Designing a minibinder against a Bacteroidota rhodanese-like domain-containing protein

Target sequence: MITEESLRQFGVLIHEVRNVSSDEALALLSDGAVILDVRPLFESEYRRFDVKDVIYAPAEGYEYWVKNLPFDRCLIVADASGLKSRTIASRLLADGFRMVVNLSGGLVDWERRGAPVIVDKSKQLMGSCLCQLKPFYYKKRRE

Starting binder sequence: SRERERERAIAYYKSEEGKRELLERLKEEGLDEYFDYYLEDLIWALEEGETYEEFIEYLKSLQ

All structures and changes in binding described here are computed predictions, and none has been measured.

1. Binder mutations L31->N/L39->Y leave predicted affinity about unchanged. They put a polar amide in a loop and an aromatic ring in helix 3. Neither the starting design nor this variant has a reliably modelled position on the target, so there are no contacts to compare. The starting design stays.

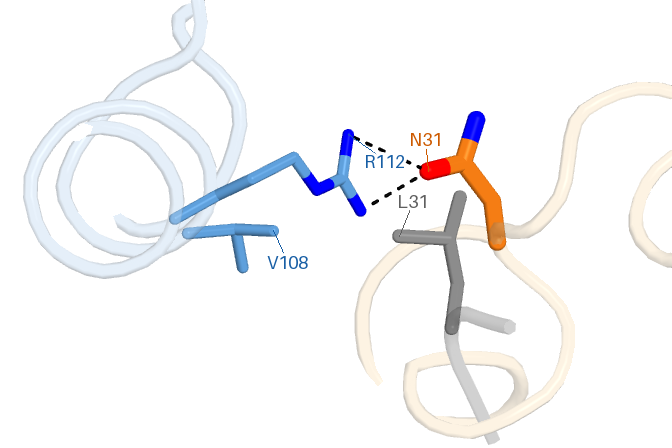
Binder mutation L31->N with target V108 and R112; in all close-ups the old side chain is gray, the new one orange and the target's residues blue. Each close-up shows one of several predicted models, with close polar atoms joined by dashes; some don't hold up in repeat predictions, and the text doesn't count them.

2. D36->F, in binder helix 3, is predicted to be tolerated, with no real gain. Trading a carboxylate for a hydrophobic ring does not by itself give the binder a definite placement, and the mutation is not kept.

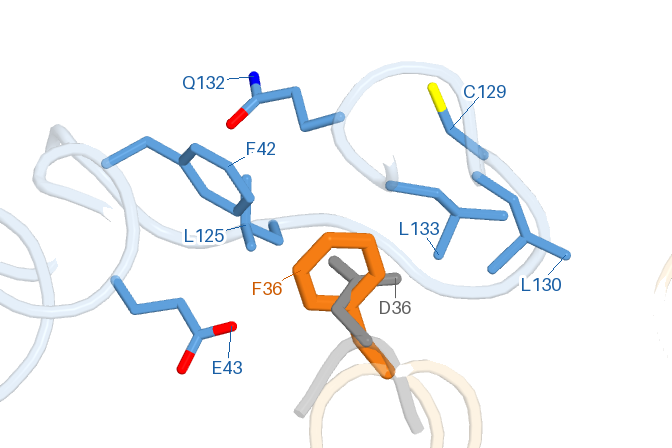
Binder mutation D36->F with target residues including F42, E43, L125 and C129.

3. With L39->F, also in binder helix 3, predicted affinity stays much the same. The side chain remains hydrophobic but grows, and the arrangement of the complex is still uncertain. The starting design remains the best design so far.

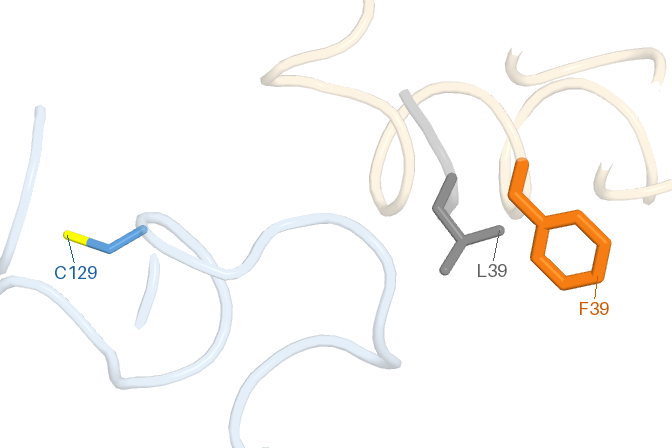
Binder mutation L39->F with target C129.

4. Predicted affinity decreases with D41->W, which replaces a small acid in binder helix 3 with the bulkiest aromatic side chain. Neither version docks convincingly, so contacts cannot explain the loss. D41 is retained.

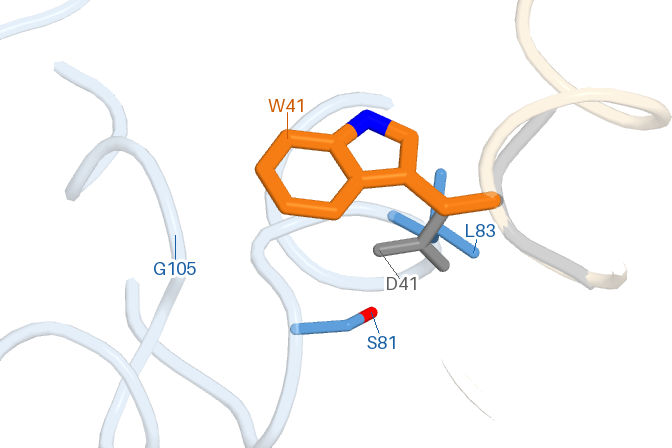
Binder mutation D41->W with target S81, L83 and G105, the old binder laid onto the new pose.

5. D36->F/Y37->D/E40->S, all in binder helix 3, is predicted to be advantageous. A defined interface now appears. Binder F36 rests against target L125 and C129, a nonpolar setting that suits a ring. Binder D37 forms a salt bridge with target R47, despite lying near the like charge of target E43. Binder S40 hydrogen-bonds to that E43, which the former glutamate might have repelled. Since D36->F alone made no difference, the gain seems to need at least one of the other mutations. All three are carried forward.

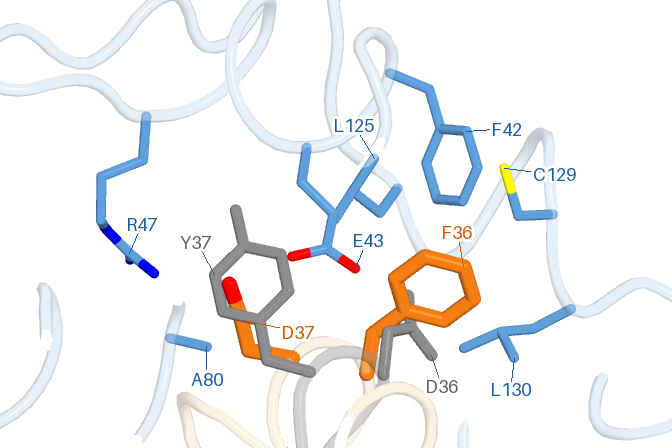
Binder mutations Y37->D and D36->F with target residues including E43, R47, L125 and C129.

6. Predicted affinity increases with E50->L, in a binder loop. Both side chains only graze target L83, and binder F36 loses its contact with target C129, so the contacts offer little explanation. Leucine may simply be a better neighbour for the nonpolar L83 than a charged group is. This becomes the best design so far.

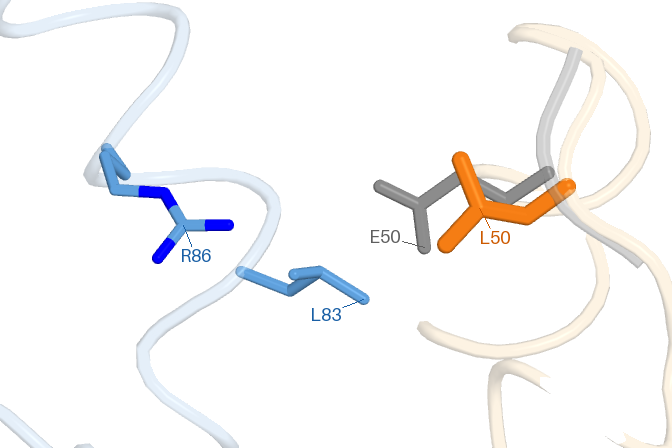
Binder mutation E50->L with target L83 and R86.

7. K19->R/L23->Y/Y38->R is predicted to be severely damaging. In the best design so far, binder helix 2 brushes target L133 through K19 and meets target L130 through L23, while Y38 in helix 3 lies against target S81 and V108. The variant has no dependable binding position. Replacing the Y38 ring with a flexible, charged chain is a plausible cause, but the three effects cannot be separated. None is kept.

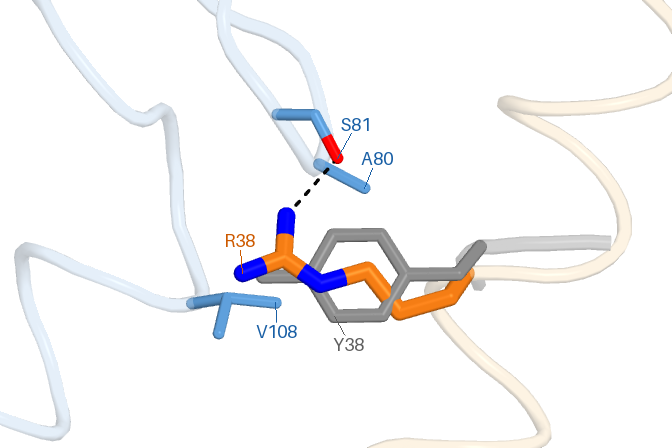
Binder mutation Y38->R with target A80, S81 and V108.

8. Predicted affinity decreases sharply with L23->Y/Y34->V/F36->Y. Binder Y34, in the loop before helix 3, spans target R47, V108, E111 and R112 and hydrogen-bonds to E111; valine reaches only V108. Binder position 23 lets go of target L130, and position 36 shifts from target L133 to F42, E43 and L125. Binder L31 also loses target R112, which instead hydrogen-bonds to the backbone of binder L62. The shrunken contact at position 34 is a likely contributor, though it is not isolated here. The variant is dropped.

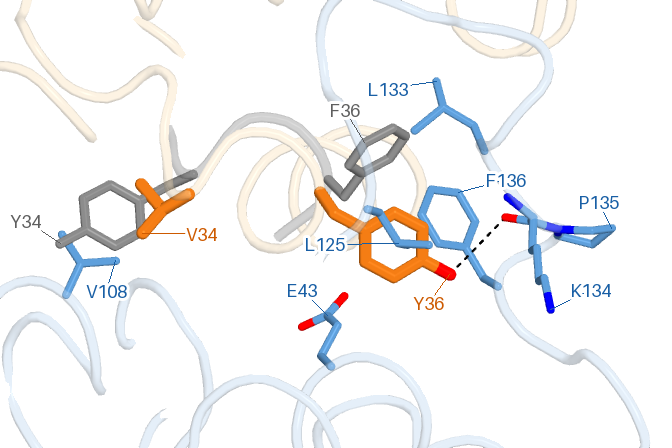
Binder mutations F36->Y and Y34->V with target residues including E43, V108, L125 and L133.

9. L31->E/F55->M brings a large decrease in predicted affinity. Binder loop residue L31 had packed against target R112, and F55 in helix 4 against target L83; now the binder cannot be placed with confidence. Glutamate could in principle pair with arginine, but it offers less nonpolar surface than leucine, and methionine lacks the rigid face of a ring. Either change could be responsible, and both are discarded.

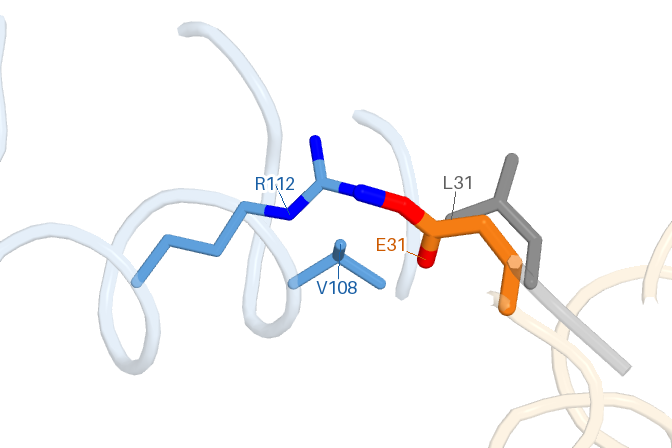
Binder mutation L31->E with target V108 and R112.

10. Y38->A/D41->N, in binder helix 3, is predicted to be highly damaging. Alanine removes the ring that covered target S81 and V108. Binder D41 had hydrogen-bonded to the side chain and backbone of target S81, despite the nearby acidic target D79; asparagine is similar in size but is a weaker acceptor. The modelled complex loses its definition, perhaps because both mutations disturb the hold on S81. Neither is carried forward.

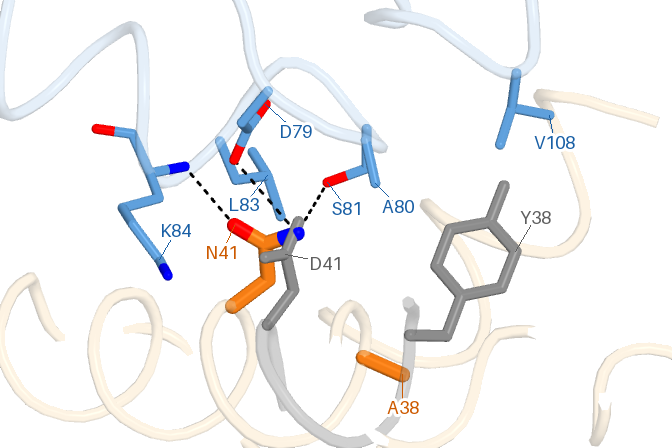
Binder mutations D41->N and Y38->A with target residues including D79, S81, K84 and V108.

11. On its own, Y34->R in the binder loop makes predicted affinity decrease steeply. The tyrosine lay across target R47, V108, E111 and R112, whereas the arginine variant finds no reliable placement. Although target E111 could offer a salt bridge, a positive charge near two target arginines is probably unwelcome, and the flat packing surface of the ring is gone. Y34 stays.

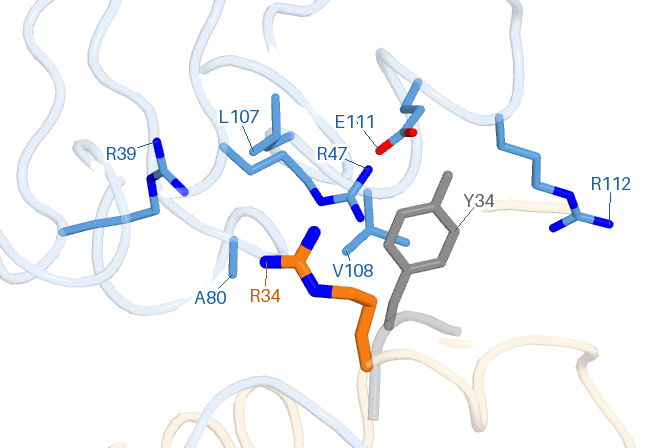
Binder mutation Y34->R with target residues including R47, V108, E111 and R112.

12. E33->D, in the same binder loop, is predicted to be tolerated. The glutamate formed a salt bridge with target R47 but also sat near the negative target E111. The shorter aspartate hardly reaches R47 and is no longer close to E111, so lost attraction and relieved repulsion may cancel. The best design so far keeps E33.

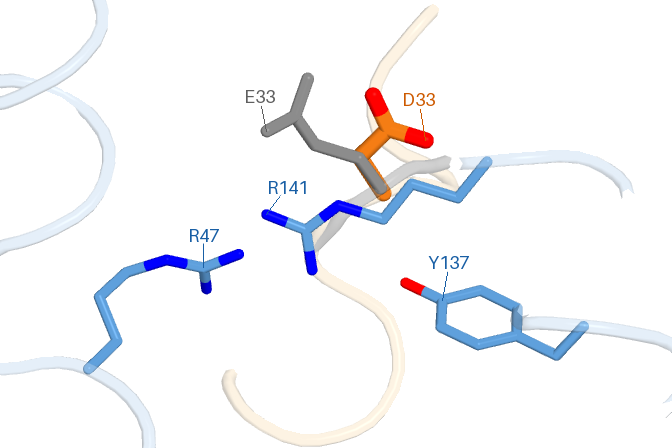
Binder mutation E33->D with target R47, Y137 and R141.

13. L23->R, in binder helix 2, is predicted to be advantageous. Leucine packed against target L130, while arginine makes no lasting contact with the target. The contacts do not account for the gain, but they suggest that the packing on L130 is dispensable. R23 is carried forward.

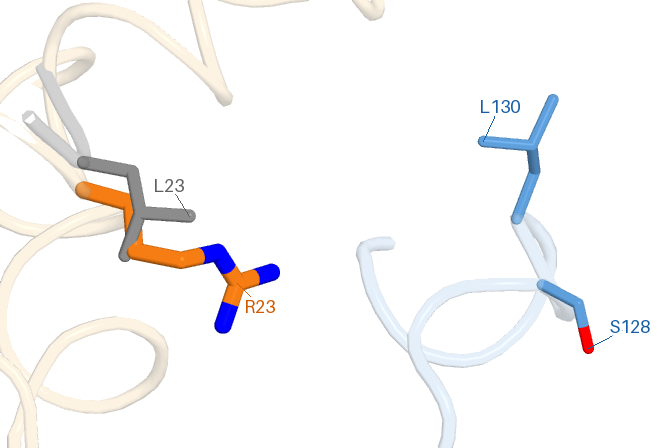
Binder mutation L23->R with target S128 and L130.

14. Predicted affinity increases with E29->I/L39->F, in binder helices 2 and 3. Neither position touches the target consistently, before or after. Elsewhere, the backbone of binder E33 gains a hydrogen bond to target R47, and binder F36 leaves target G127 and gains F42 and E43. The effect therefore looks indirect, perhaps a change in how the helices sit. L39->F alone was neutral in the starting design, but that different background cannot settle which mutation matters here. Both are kept.

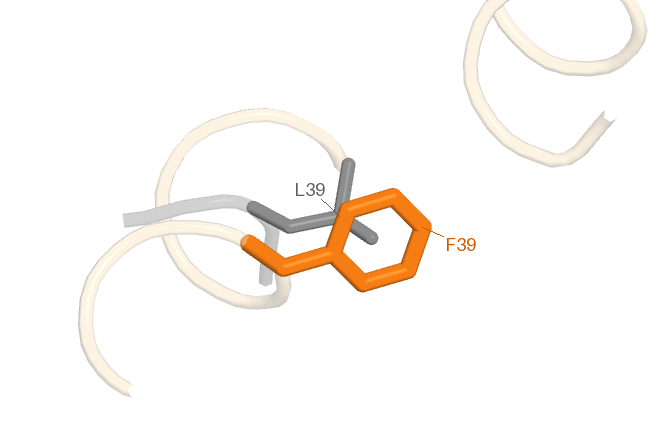
Binder mutation L39->F, with no target residue close enough to be drawn.

15. F35->A, in binder helix 3, gives an increase in predicted affinity. Neither side chain keeps steady contact with the target, yet other residues of the helix gain contacts: binder D37 packs against target Y46, the backbone of binder S40 hydrogen-bonds to target E43, and binder D41 meets target D79. Binder Y34 loses its hydrogen bond to target E111. Removing the bulky ring may let helix 3 settle more snugly. This is now the best design so far.

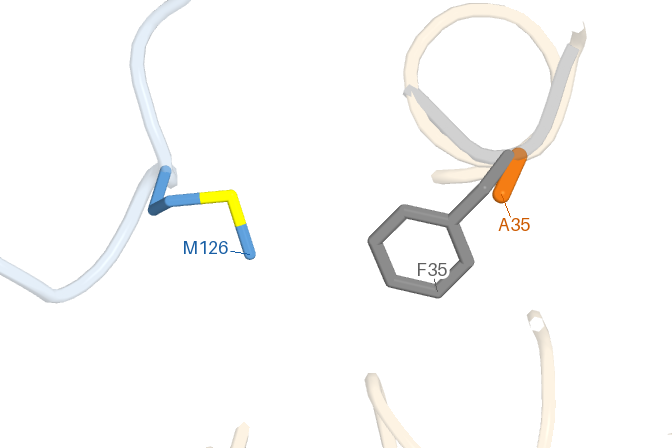
Binder mutation F35->A with target M126.

16. Y34->F, in the binder loop, is predicted to be tolerated, with affinity essentially level. Phenylalanine covers the same target residues as tyrosine: R47, V108, E111 and R112. Taken with the valine and arginine variants, this suggests that the aromatic ring matters and the hydroxyl is optional. Y34 is retained.

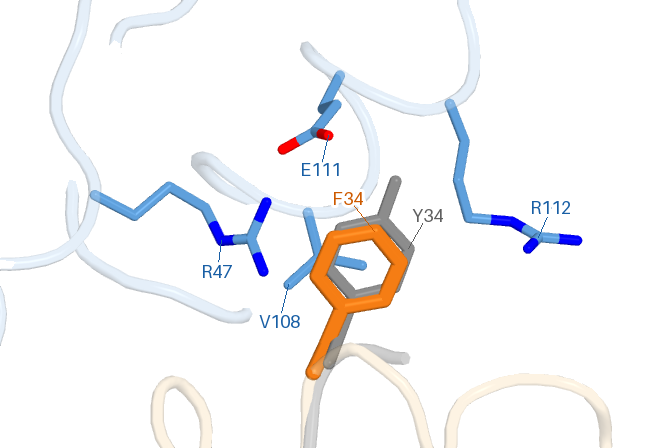
Binder mutation Y34->F with target R47, V108, E111 and R112.

17. D41->Y, in binder helix 3, is predicted to be strongly damaging. The aspartate accepts hydrogen bonds from the backbone of target A80 and S81 and from the S81 side chain, and forms a salt bridge with target K84. These apparently outweigh its closeness to target D79. With tyrosine, no trustworthy complex remains, probably because a bulky neutral ring can neither fit this polar site nor replace those bonds. The earlier tryptophan and asparagine variants are consistent with a preference for a small acid. D41 stays.

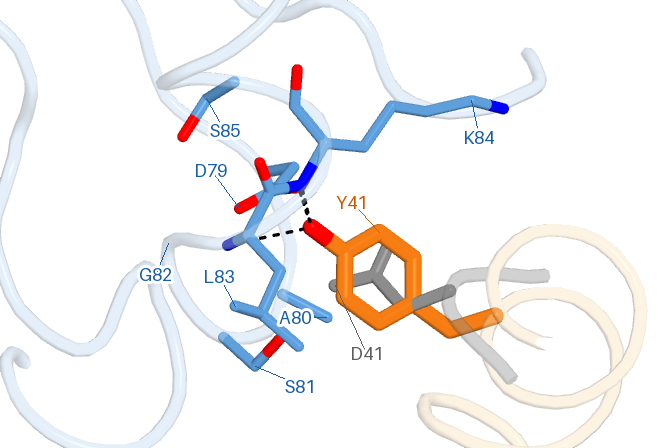
Binder mutation D41->Y with target residues including D79, A80, S81 and K84.

The best design overall is variant 15, which carries L23->R/E29->I/F35->A/D36->F/Y37->D/L39->F/E40->S/E50->L. Its predicted affinity is far higher than that of the starting design, and its interface is modelled with confidence.

Final binder sequence: SRERERERAIAYYKSEEGKRELRERLKEIGLDEYAFDYFSDLIWALEEGLTYEEFIEYLKSLQ

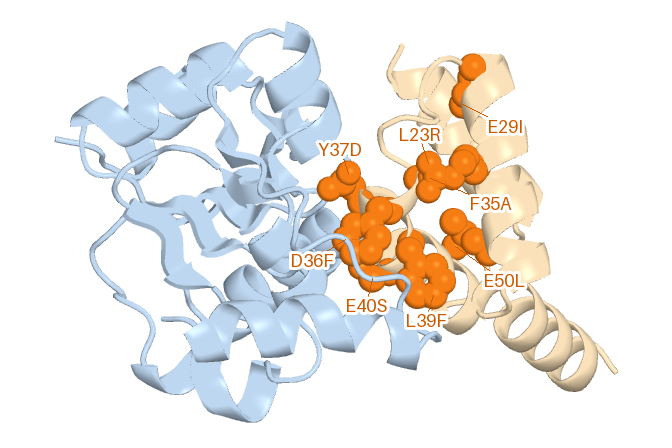
The whole final complex, with the target pale blue, the binder pale orange and the side chains that differ from the start as orange spheres.

The predictions favor an interface built on binder helix 3 and the loop before it. The clearest preferences are an aromatic ring at binder position 34, lying across target R47, V108, E111 and R112, and aspartate at 41, bonded to target A80, S81 and K84. Supported as a group are binder F36 against target F42, Y46, Q124 and L125, binder D37 paired with target R47, and binder S40 hydrogen-bonded to target E43.

Around this core, the models favor keeping hydrophobic or aromatic side chains: binder Y38 on target A80, S81 and V108, binder L31 on target R112, and binder F55 on target L83, although these were changed only in combinations. Binder W44 and Y58 also cover target L83 but were never varied. Away from direct contact, the predictions favor alanine at binder position 35, arginine at 23, leucine at 50 and the pair I29 and F39, probably through indirect effects. They disfavor a positive charge in place of the ring at binder position 34, bulky aromatics at 41, and combinations that remove the ring at 38.